The target is a transglycosylase from Clostridium botulinum, possibly a single domain of it.

Target sequence: MENYNIVICDRCKKEINIGEDSLKEKKINNDVVKYFECDRCGKKYIYIVEDEFTMLKQNKICKLQKKVERELQGLNEKKVIKYNKDIRKIMKDVTEYQRRIKRKYENF

Starting nanobody, numbered sequentially along the chain: QVQLQESGGGLVQAGGSLRLSCAASGNSFFYNSYGWYRQAPGKERELVAGINYIYSTKYADSVKGRFTISRDNAKNTVYLQMNSLKPEDTAVYYCAVKRRSFDDPGFALVYWGQGTQVTVSS

The two are predicted to dock like this:
């Protein structure tokens, strides 16, 4: 019941209910394009492109999160702040990259 | 896709404690935010506690000091430690994950578990 997200298609103005069964993937060479579609007009909305760059950055974030968890248990505030700063920087870089890489797949 | 399974609910006397667990499957935990929500009969679902990808937490005023959210990324699990339970805490508790979109101003996809019943008797 509550596993739907509602967005409005900017092309045809239909409300799109985004549930688990409406999320789709397409493998293009070594990349995975993850998207959903408006069920009225067919417009595709990419929410992430998983390519080599993005997956490497996600792995780095995962490793840093393990360090944060360890340092939280040890009450090491300075290291927690340091690692969280590193995570935020990587997340910013991935976010900017994702905006650019989606242009590569705008007509996929 | 992310799948969430809650456990740890049950019947407990007022003043007691419960620990809820939410096991996540899939590949989304490292940049997601997680939350525990609850819904009592006839009421809207409300946020109880949230934790983001850098372990920053927030709590509803009604549970501050009594409930603690935590995450274990190695086990893909989110926990809610509930202490000093009151009858008004009786509800179905849902685990949720917000999956970040990389659009600007992106949207967040929210996925819900099936819920676990918590009943606090007086």
């Amino acid at each position: 019941m509550e596993n739907y997200n509602i967005v409005i298609c900017d092309r045809c103005k239909k409300e799109i209910n985004i549930g688990e069964d409406s999320l789709k993937e397409k493998k293009i060479n070594n990349d995975v394009v993850k998207y959903f579609e408006c069920d009225r007009c067919g417009k595709k909305y990419i929410y992430i492109v998983e390519d080599e760059f993005t997956m490497l950055k996600q792995n780095k974030i995962c490793k840093l999160q393990k360090k944060v968890e360890r340092e939280l248990q040890g009450l090491n505030e300075k290291k927690v702040i340091k690692y969280n700063k590193d995570i935020r920087k990587i997340m910013k870089d991935v976010t900017e990259y994702q905006r650019r890489i989606k242009r590569k797949y705008e007509n996929f | 896709q992310v799948q969430l399974q809650e456990s740890g609910g049950g019947l407990v006397q007022a003043g007691g404690s419960l620990r809820l667990s939410c096991a996540a499957s899939g590949n989304s935990f490292f940049y997601n935010s997680y939350g525990w929500y609850r819904q009592a009969p006839g009421k809207e679902r409300e946020l109880v506690a949230g934790i983001n990808y850098i372990y920053s937490t927030k709590y509803a005023d009604s549970v501050k000091g009594r409930f603690t959210i935590s995450r274990d990324n190695a086990k893909n699990t989110v926990y809610l430690q509930m202490n000093s339970l009151k009858p008004e805490d009786t509800a179905v508790y849902y685990c949720a994950v917000k999956r970040r979109s990389f659009d600007d101003p992106g949207f967040a996809l929210v996925y819900w578990g099936q819920g676990t019943q918590v009943t606090v008797s007086s």

All structures and outcomes here come from comparing predicted complexes, and none is measured.

The first candidate combines Y53G and R99S. The binder's Tyr53, in CDR2, packs against the target's Ile87 and Met91 and hydrogen-bonds to Gln65 through its backbone, while its Arg99, in CDR3, grazes the target's Leu23. Predicted binding deteriorates versus the starting design, which remains the incumbent. No reliable pose emerges. Losing the ring may be responsible, though the mutations are not separated.

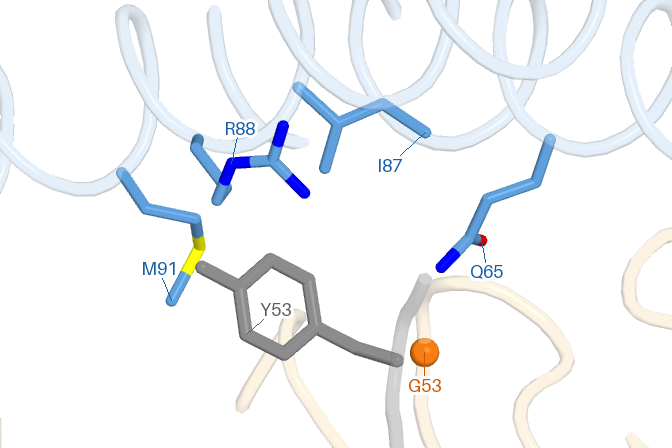
Y53G near the target's Gln65, Ile87 and Met91, with the old side chain gray, the new one orange and target residues blue. Here and below, any dashes link polar atoms that lie close in one sampled model; some don't hold up in repeat predictions, and the text doesn't count them.

Y55G comes with S101G. The binder's Tyr55, in CDR2, lies against the target's Val68, Glu69 and Leu72, and its Ser101 brushes the target's Tyr47. The computed verdict is detrimental, and the binder cannot be placed with confidence. Two glycines could both remove packing and loosen the loops.

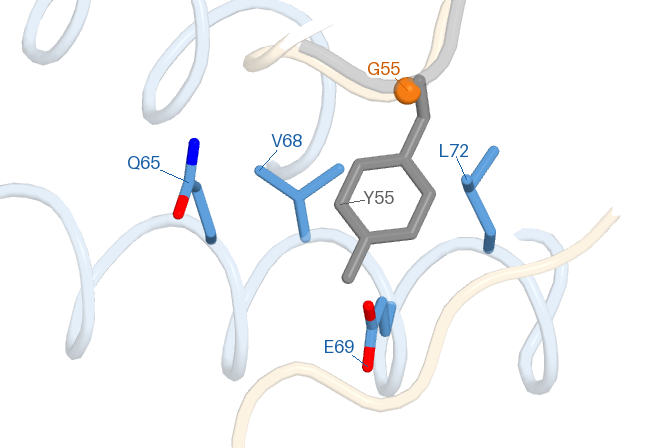
Y55G with the target's Val68, Glu69 and Leu72.

F107Y adds a hydroxyl to a CDR3 ring resting on the target's Val7 and Phe36. The variant keeps its predicted affinity and is not adopted. Tyr107 also reaches the target's Tyr45, but the binder's Phe102 and Leu109 lose some packing, so the effects may cancel.

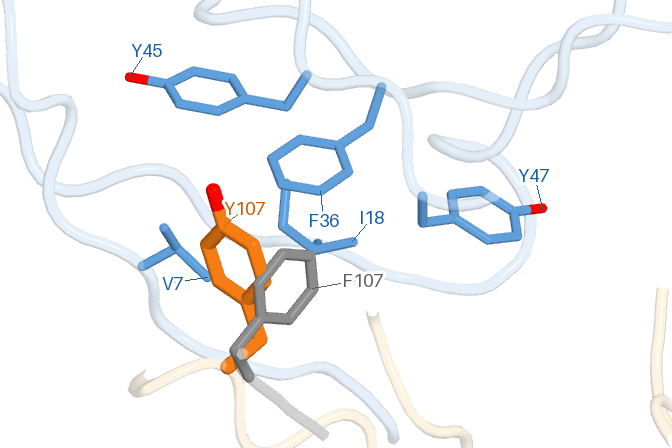
F107Y with the target's Val7, Phe36 and Tyr45.

L109Q replaces a CDR3 leucine that touches the target's Asn5, Ile18 and Leu23. After this mutation, the binder is predicted to bind more loosely, with no dependable pose. A polar amide probably suits this largely hydrophobic patch poorly.

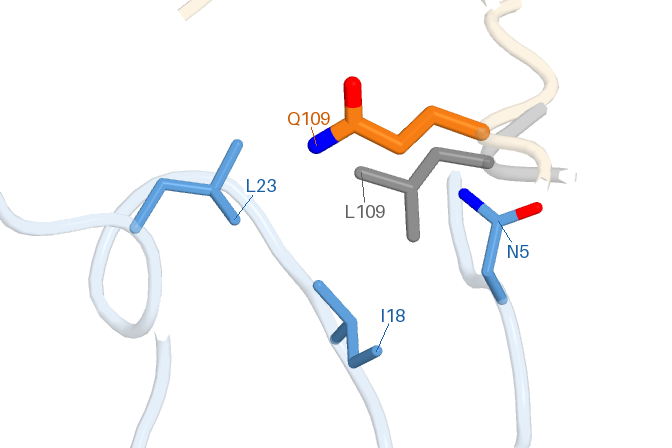
L109Q with the target's Asn5, Ile18 and Leu23.

Y53H changes the ring that meets the target's Ile87 and Met91. What follows in the model is impaired binding and an uncertain placement. Histidine is smaller and more polar, and may cover these nonpolar side chains less well.

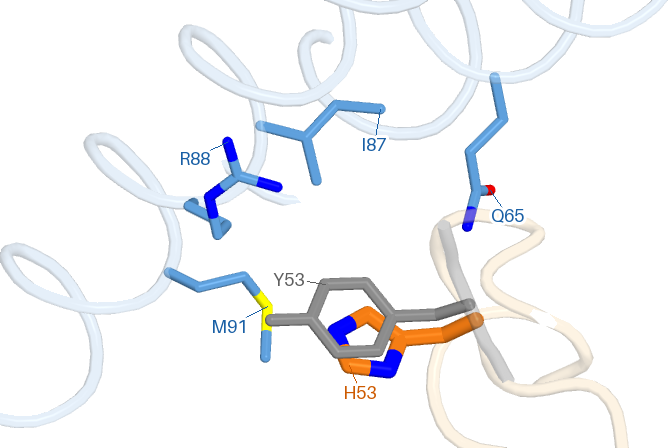
Y53H with the target's Gln65, Ile87 and Met91.

L109G removes the side chain lying on the target's Asn5, Ile18 and Leu23. Predicted affinity goes down, and the pose is unresolved. As with glutamine, the likely cost is lost hydrophobic contact.

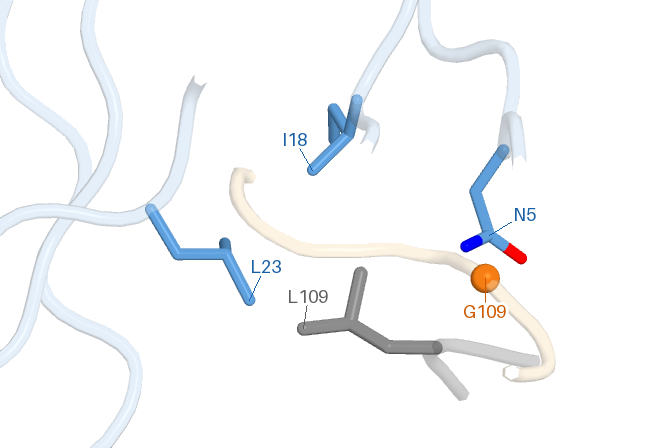
L109G laid onto the earlier design's pose, with the target's Asn5, Ile18 and Leu23.

Y53F is paired with Y111M. The binder's Tyr53 touches the target's Gln65, Ile87 and Met91, and its Tyr111, in CDR3, rests on the target's Glu20. Modelled binding deteriorates versus the incumbent, without a trustworthy pose. Phenylalanine retains the ring, so the missing hydroxyl or the change at 111 could be the cause.

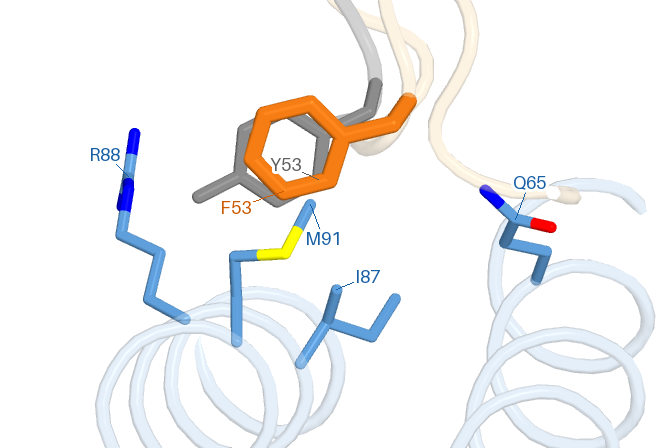
Y53F with the target's Gln65, Ile87 and Met91.

F30I and V110T come together. The binder's Phe30, in CDR1, packs against the target's Gln58 and Ile61, with a backbone hydrogen bond to Gln65. Its Val110, in CDR3, makes a backbone hydrogen bond to the target's Asn5. The computed verdict is beneficial, and this candidate becomes the incumbent. Both positions keep their contacts, while the binder's Tyr31 gains packing and a hydrogen bond with the target's Gln58, and its Tyr55 reaches Gln65. The loops may settle better against the helix, but neither mutation can be credited alone.

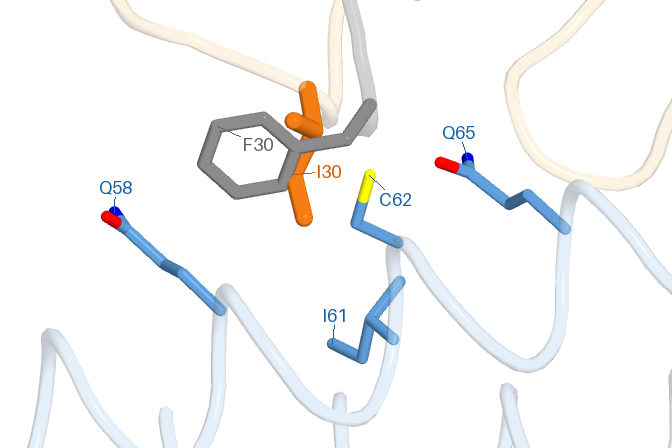
F30I with the target's Gln58, Ile61 and Gln65.

T110P alters the newly introduced threonine, whose backbone bonds to the target's Asn5. The variant loses predicted affinity and has no well-defined pose. Proline lacks an amide hydrogen and restricts the backbone, either of which could disturb this stretch of CDR3.

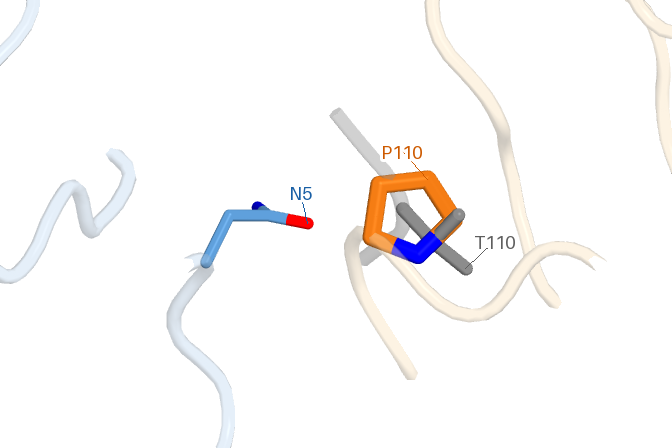
T110P laid onto the earlier design's pose, with the target's Asn5.

L109I swaps in an isomer of the leucine, which now touches the target's Asn5 and Ile18. The binder is expected to bind more loosely afterward, and its placement is unreliable. With glutamine and glycine also disfavored, the site seems to need leucine's shape as well as its hydrophobicity.

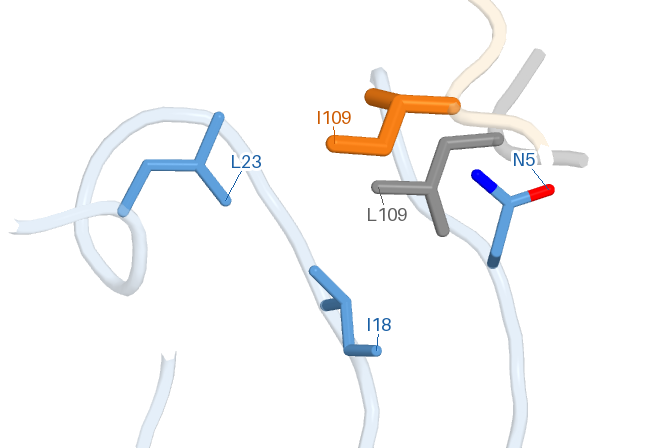
L109I with the target's Asn5, Ile18 and Leu23.

Y31I accompanies I54L. The binder's Tyr31, in CDR1, hydrogen-bonds to the target's Gln58 and packs against it, Ile61 and Met91. Its Ile54, in CDR2, sits on the target's Asn84, Ile87 and Arg88, with a backbone bond to Asn84. Predicted binding is enhanced, and both mutations join the incumbent. Leu54 keeps those contacts, whereas Ile31 retains only Met91. CDR3 shifts too: the backbone bond to the target's Asn5 passes from the binder's Thr110 to Ala108, and its Phe107 reaches the target's Tyr47. The gain may lie in this readjustment, since the mutated residues add no contacts.

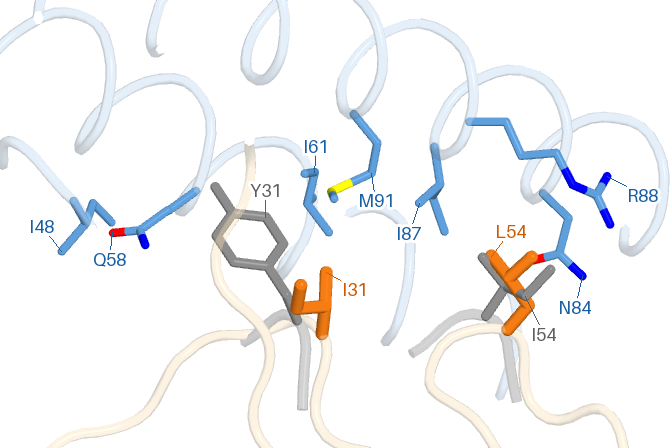
I54L and Y31I with the target's Gln58, Asn84, Ile87, Arg88 and Met91.

Y55R puts a positive charge in place of the ring covering the target's Val68, Glu69 and Leu72. Predicted affinity goes down. Arg55 forms a salt bridge with Glu69 but leaves Val68, suggesting that an exposed charge pair does not repay the lost ring packing.

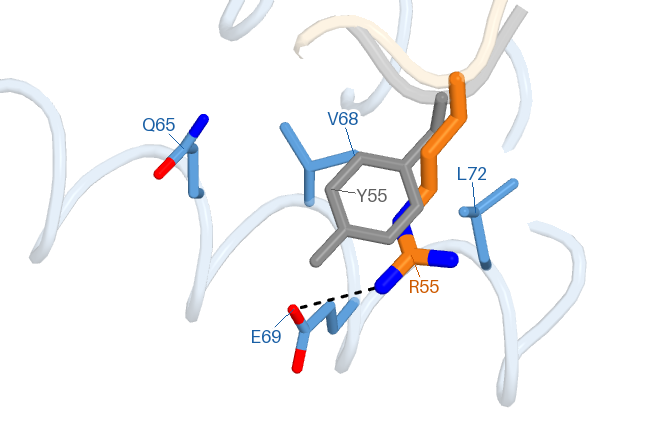
Y55R with the target's Val68, Glu69 and Leu72.

R99E reverses the charge of a CDR3 residue that has no stable target contact. Modelled binding improves over the incumbent, and the mutation is carried forward. Glu99 makes no lasting contact either. The binder's Asp104 gains a salt bridge with the target's own Arg99, while some other CDR3 contacts disappear. An indirect effect on loop shape or charge is plausible, but the contacts do not settle it.

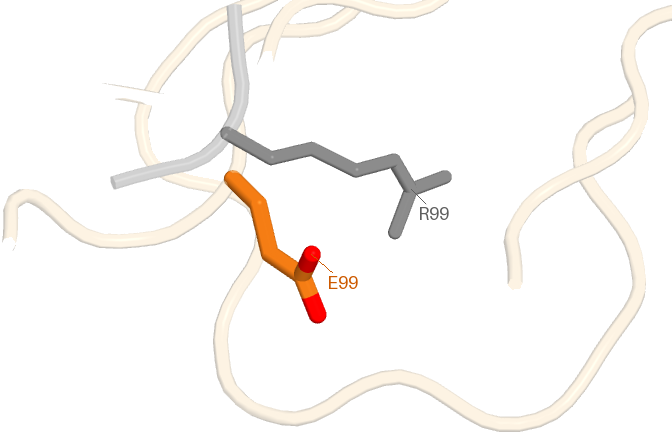
R99E, with no target residue close enough to be drawn.

N27G is combined with Y55F. The binder's Asn27, in CDR1, skims the target's Glu25, Lys34 and Glu50, and its Tyr55 covers the target's Gln65, Val68, Glu69 and Leu72. The computed verdict is detrimental. Phe55 keeps all four partners and Gly27 has no steady one. Extra CDR1 flexibility might be the cost, but the contacts explain little.

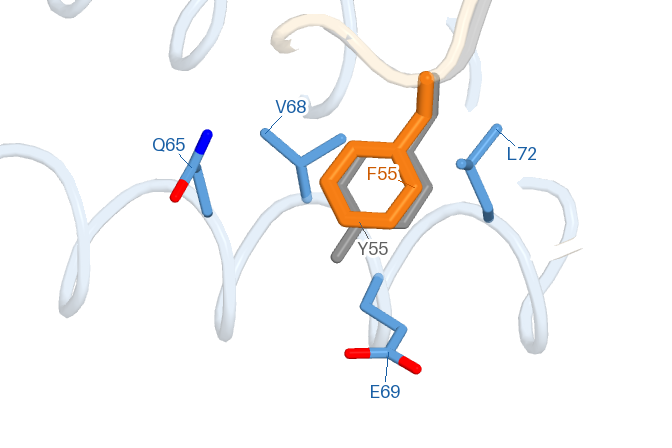
Y55F with the target's Gln65, Val68, Glu69 and Leu72.

F102L replaces a CDR3 ring that packs against the target's Ile48. The variant loses predicted affinity. Leu102 keeps Ile48 and also touches the target's Thr95 and Gln98, so a lost partner is not the explanation. A broad ring may fill the space between strand and helix better.

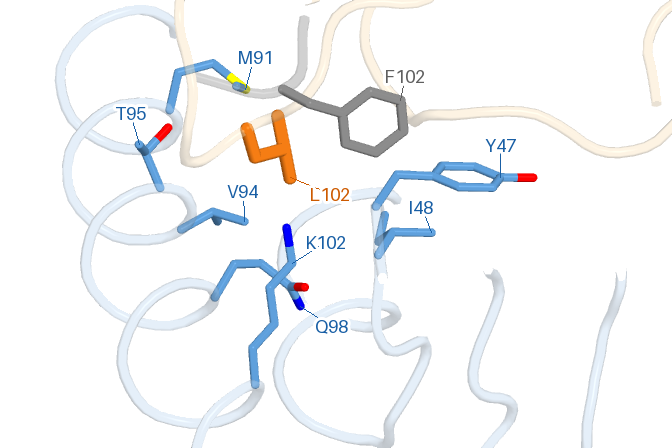
F102L with the target's Ile48, Thr95 and Gln98.

F29Y comes with Y55E. The binder's Phe29, in CDR1, nestles among the target's Ile48, Thr54, Gln58 and Val94, with a backbone bond to Gln58, while its Tyr55 spans the target's Gln65, Val68, Glu69 and Leu72. The pair is predicted to bind far more loosely, and no convincing pose remains. The added hydroxyl may crowd its pocket, and Glu55 trades a ring for a charge that could repel Glu69. Their shares are unknown.

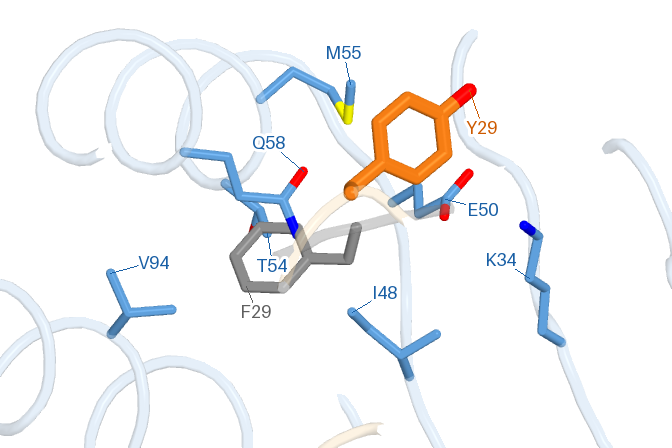
F29Y with the target's Ile48, Thr54, Gln58 and Val94.

P105R changes a CDR3 proline that has no persistent target contact. What follows is a large enhancement of predicted binding, and this candidate becomes the incumbent. Arg105 hydrogen-bonds to the backbone of the target's Ile8 and packs against Tyr45. The binder's Phe102 regains a backbone-to-backbone bond with the target's Tyr47, although its Asp104 loses the bridge to the target's Arg99. Arginine probably supplies a new anchor, and removing proline may let the loop align with the strand.

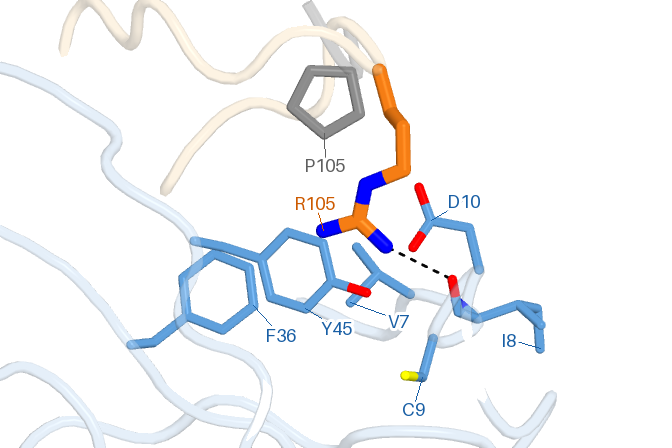
P105R with the target's Ile8 and Tyr45.

Y55F is paired with D104G. The binder's Tyr55 now hydrogen-bonds to the target's Glu69 on top of its packing, and its Asp104, in CDR3, forms a salt bridge with the target's Lys102. Predicted affinity stays about level, and the incumbent stands. Phe55 preserves the packing without the hydrogen bond, and Gly104 only grazes Lys102. Both polar interactions seem dispensable, unless the mutations offset each other.

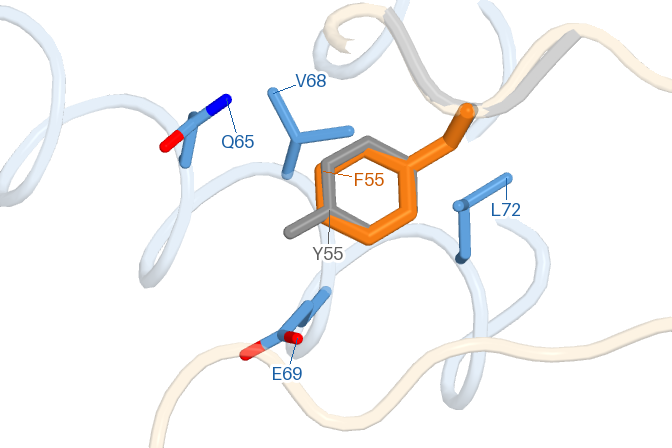
Y55F with the target's Gln65, Val68, Glu69 and Leu72.

The best design overall carries F30I, Y31I, I54L, R99E, P105R and V110T. It has a confidently modelled interface and is predicted to bind far better than the start.

Final sequence: QVQLQESGGGLVQAGGSLRLSCAASGNSFIINSYGWYRQAPGKERELVAGINYLYSTKYADSVKGRFTISRDNAKNTVYLQMNSLKPEDTAVYYCAVKERSFDDRGFALTYWGQGTQVTVSS

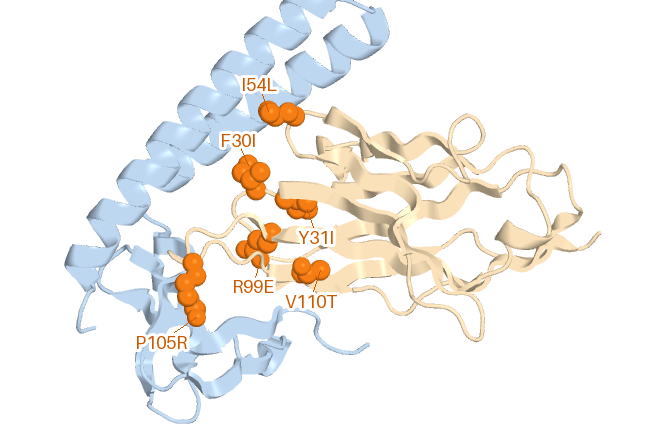
The whole final complex, with the target pale blue, the binder pale orange and the side chains that differ from the start as orange spheres.

Against this target, the predictions favor nonpolar packing on both helices and strands, supported by backbone hydrogen bonds. On the helices, they favor the binder's Tyr53 against the target's Ile87 and Met91, an aliphatic residue at 54 beside Ile87 and Arg88, and an aromatic ring at 55 over Val68 and Leu72. In CDR1, the binder's Phe29 fills the space by the target's Ile48 and Val94, and isoleucine is accommodated at 30 and 31.

In CDR3, they favor phenylalanine at 102 against the target's Ile48, arginine at 105 reaching the Ile8 backbone and Tyr45, phenylalanine or tyrosine at 107 over Val7 and Phe36, and leucine at 109 near Leu23. Glutamate is preferred to arginine at the binder's position 99, apparently indirectly. The predictions argue against proline at 110, smaller replacements for the rings at 53 and 102, glutamine, glycine or isoleucine at 109, and trading the ring at 55 for a charge, even one that makes a salt bridge.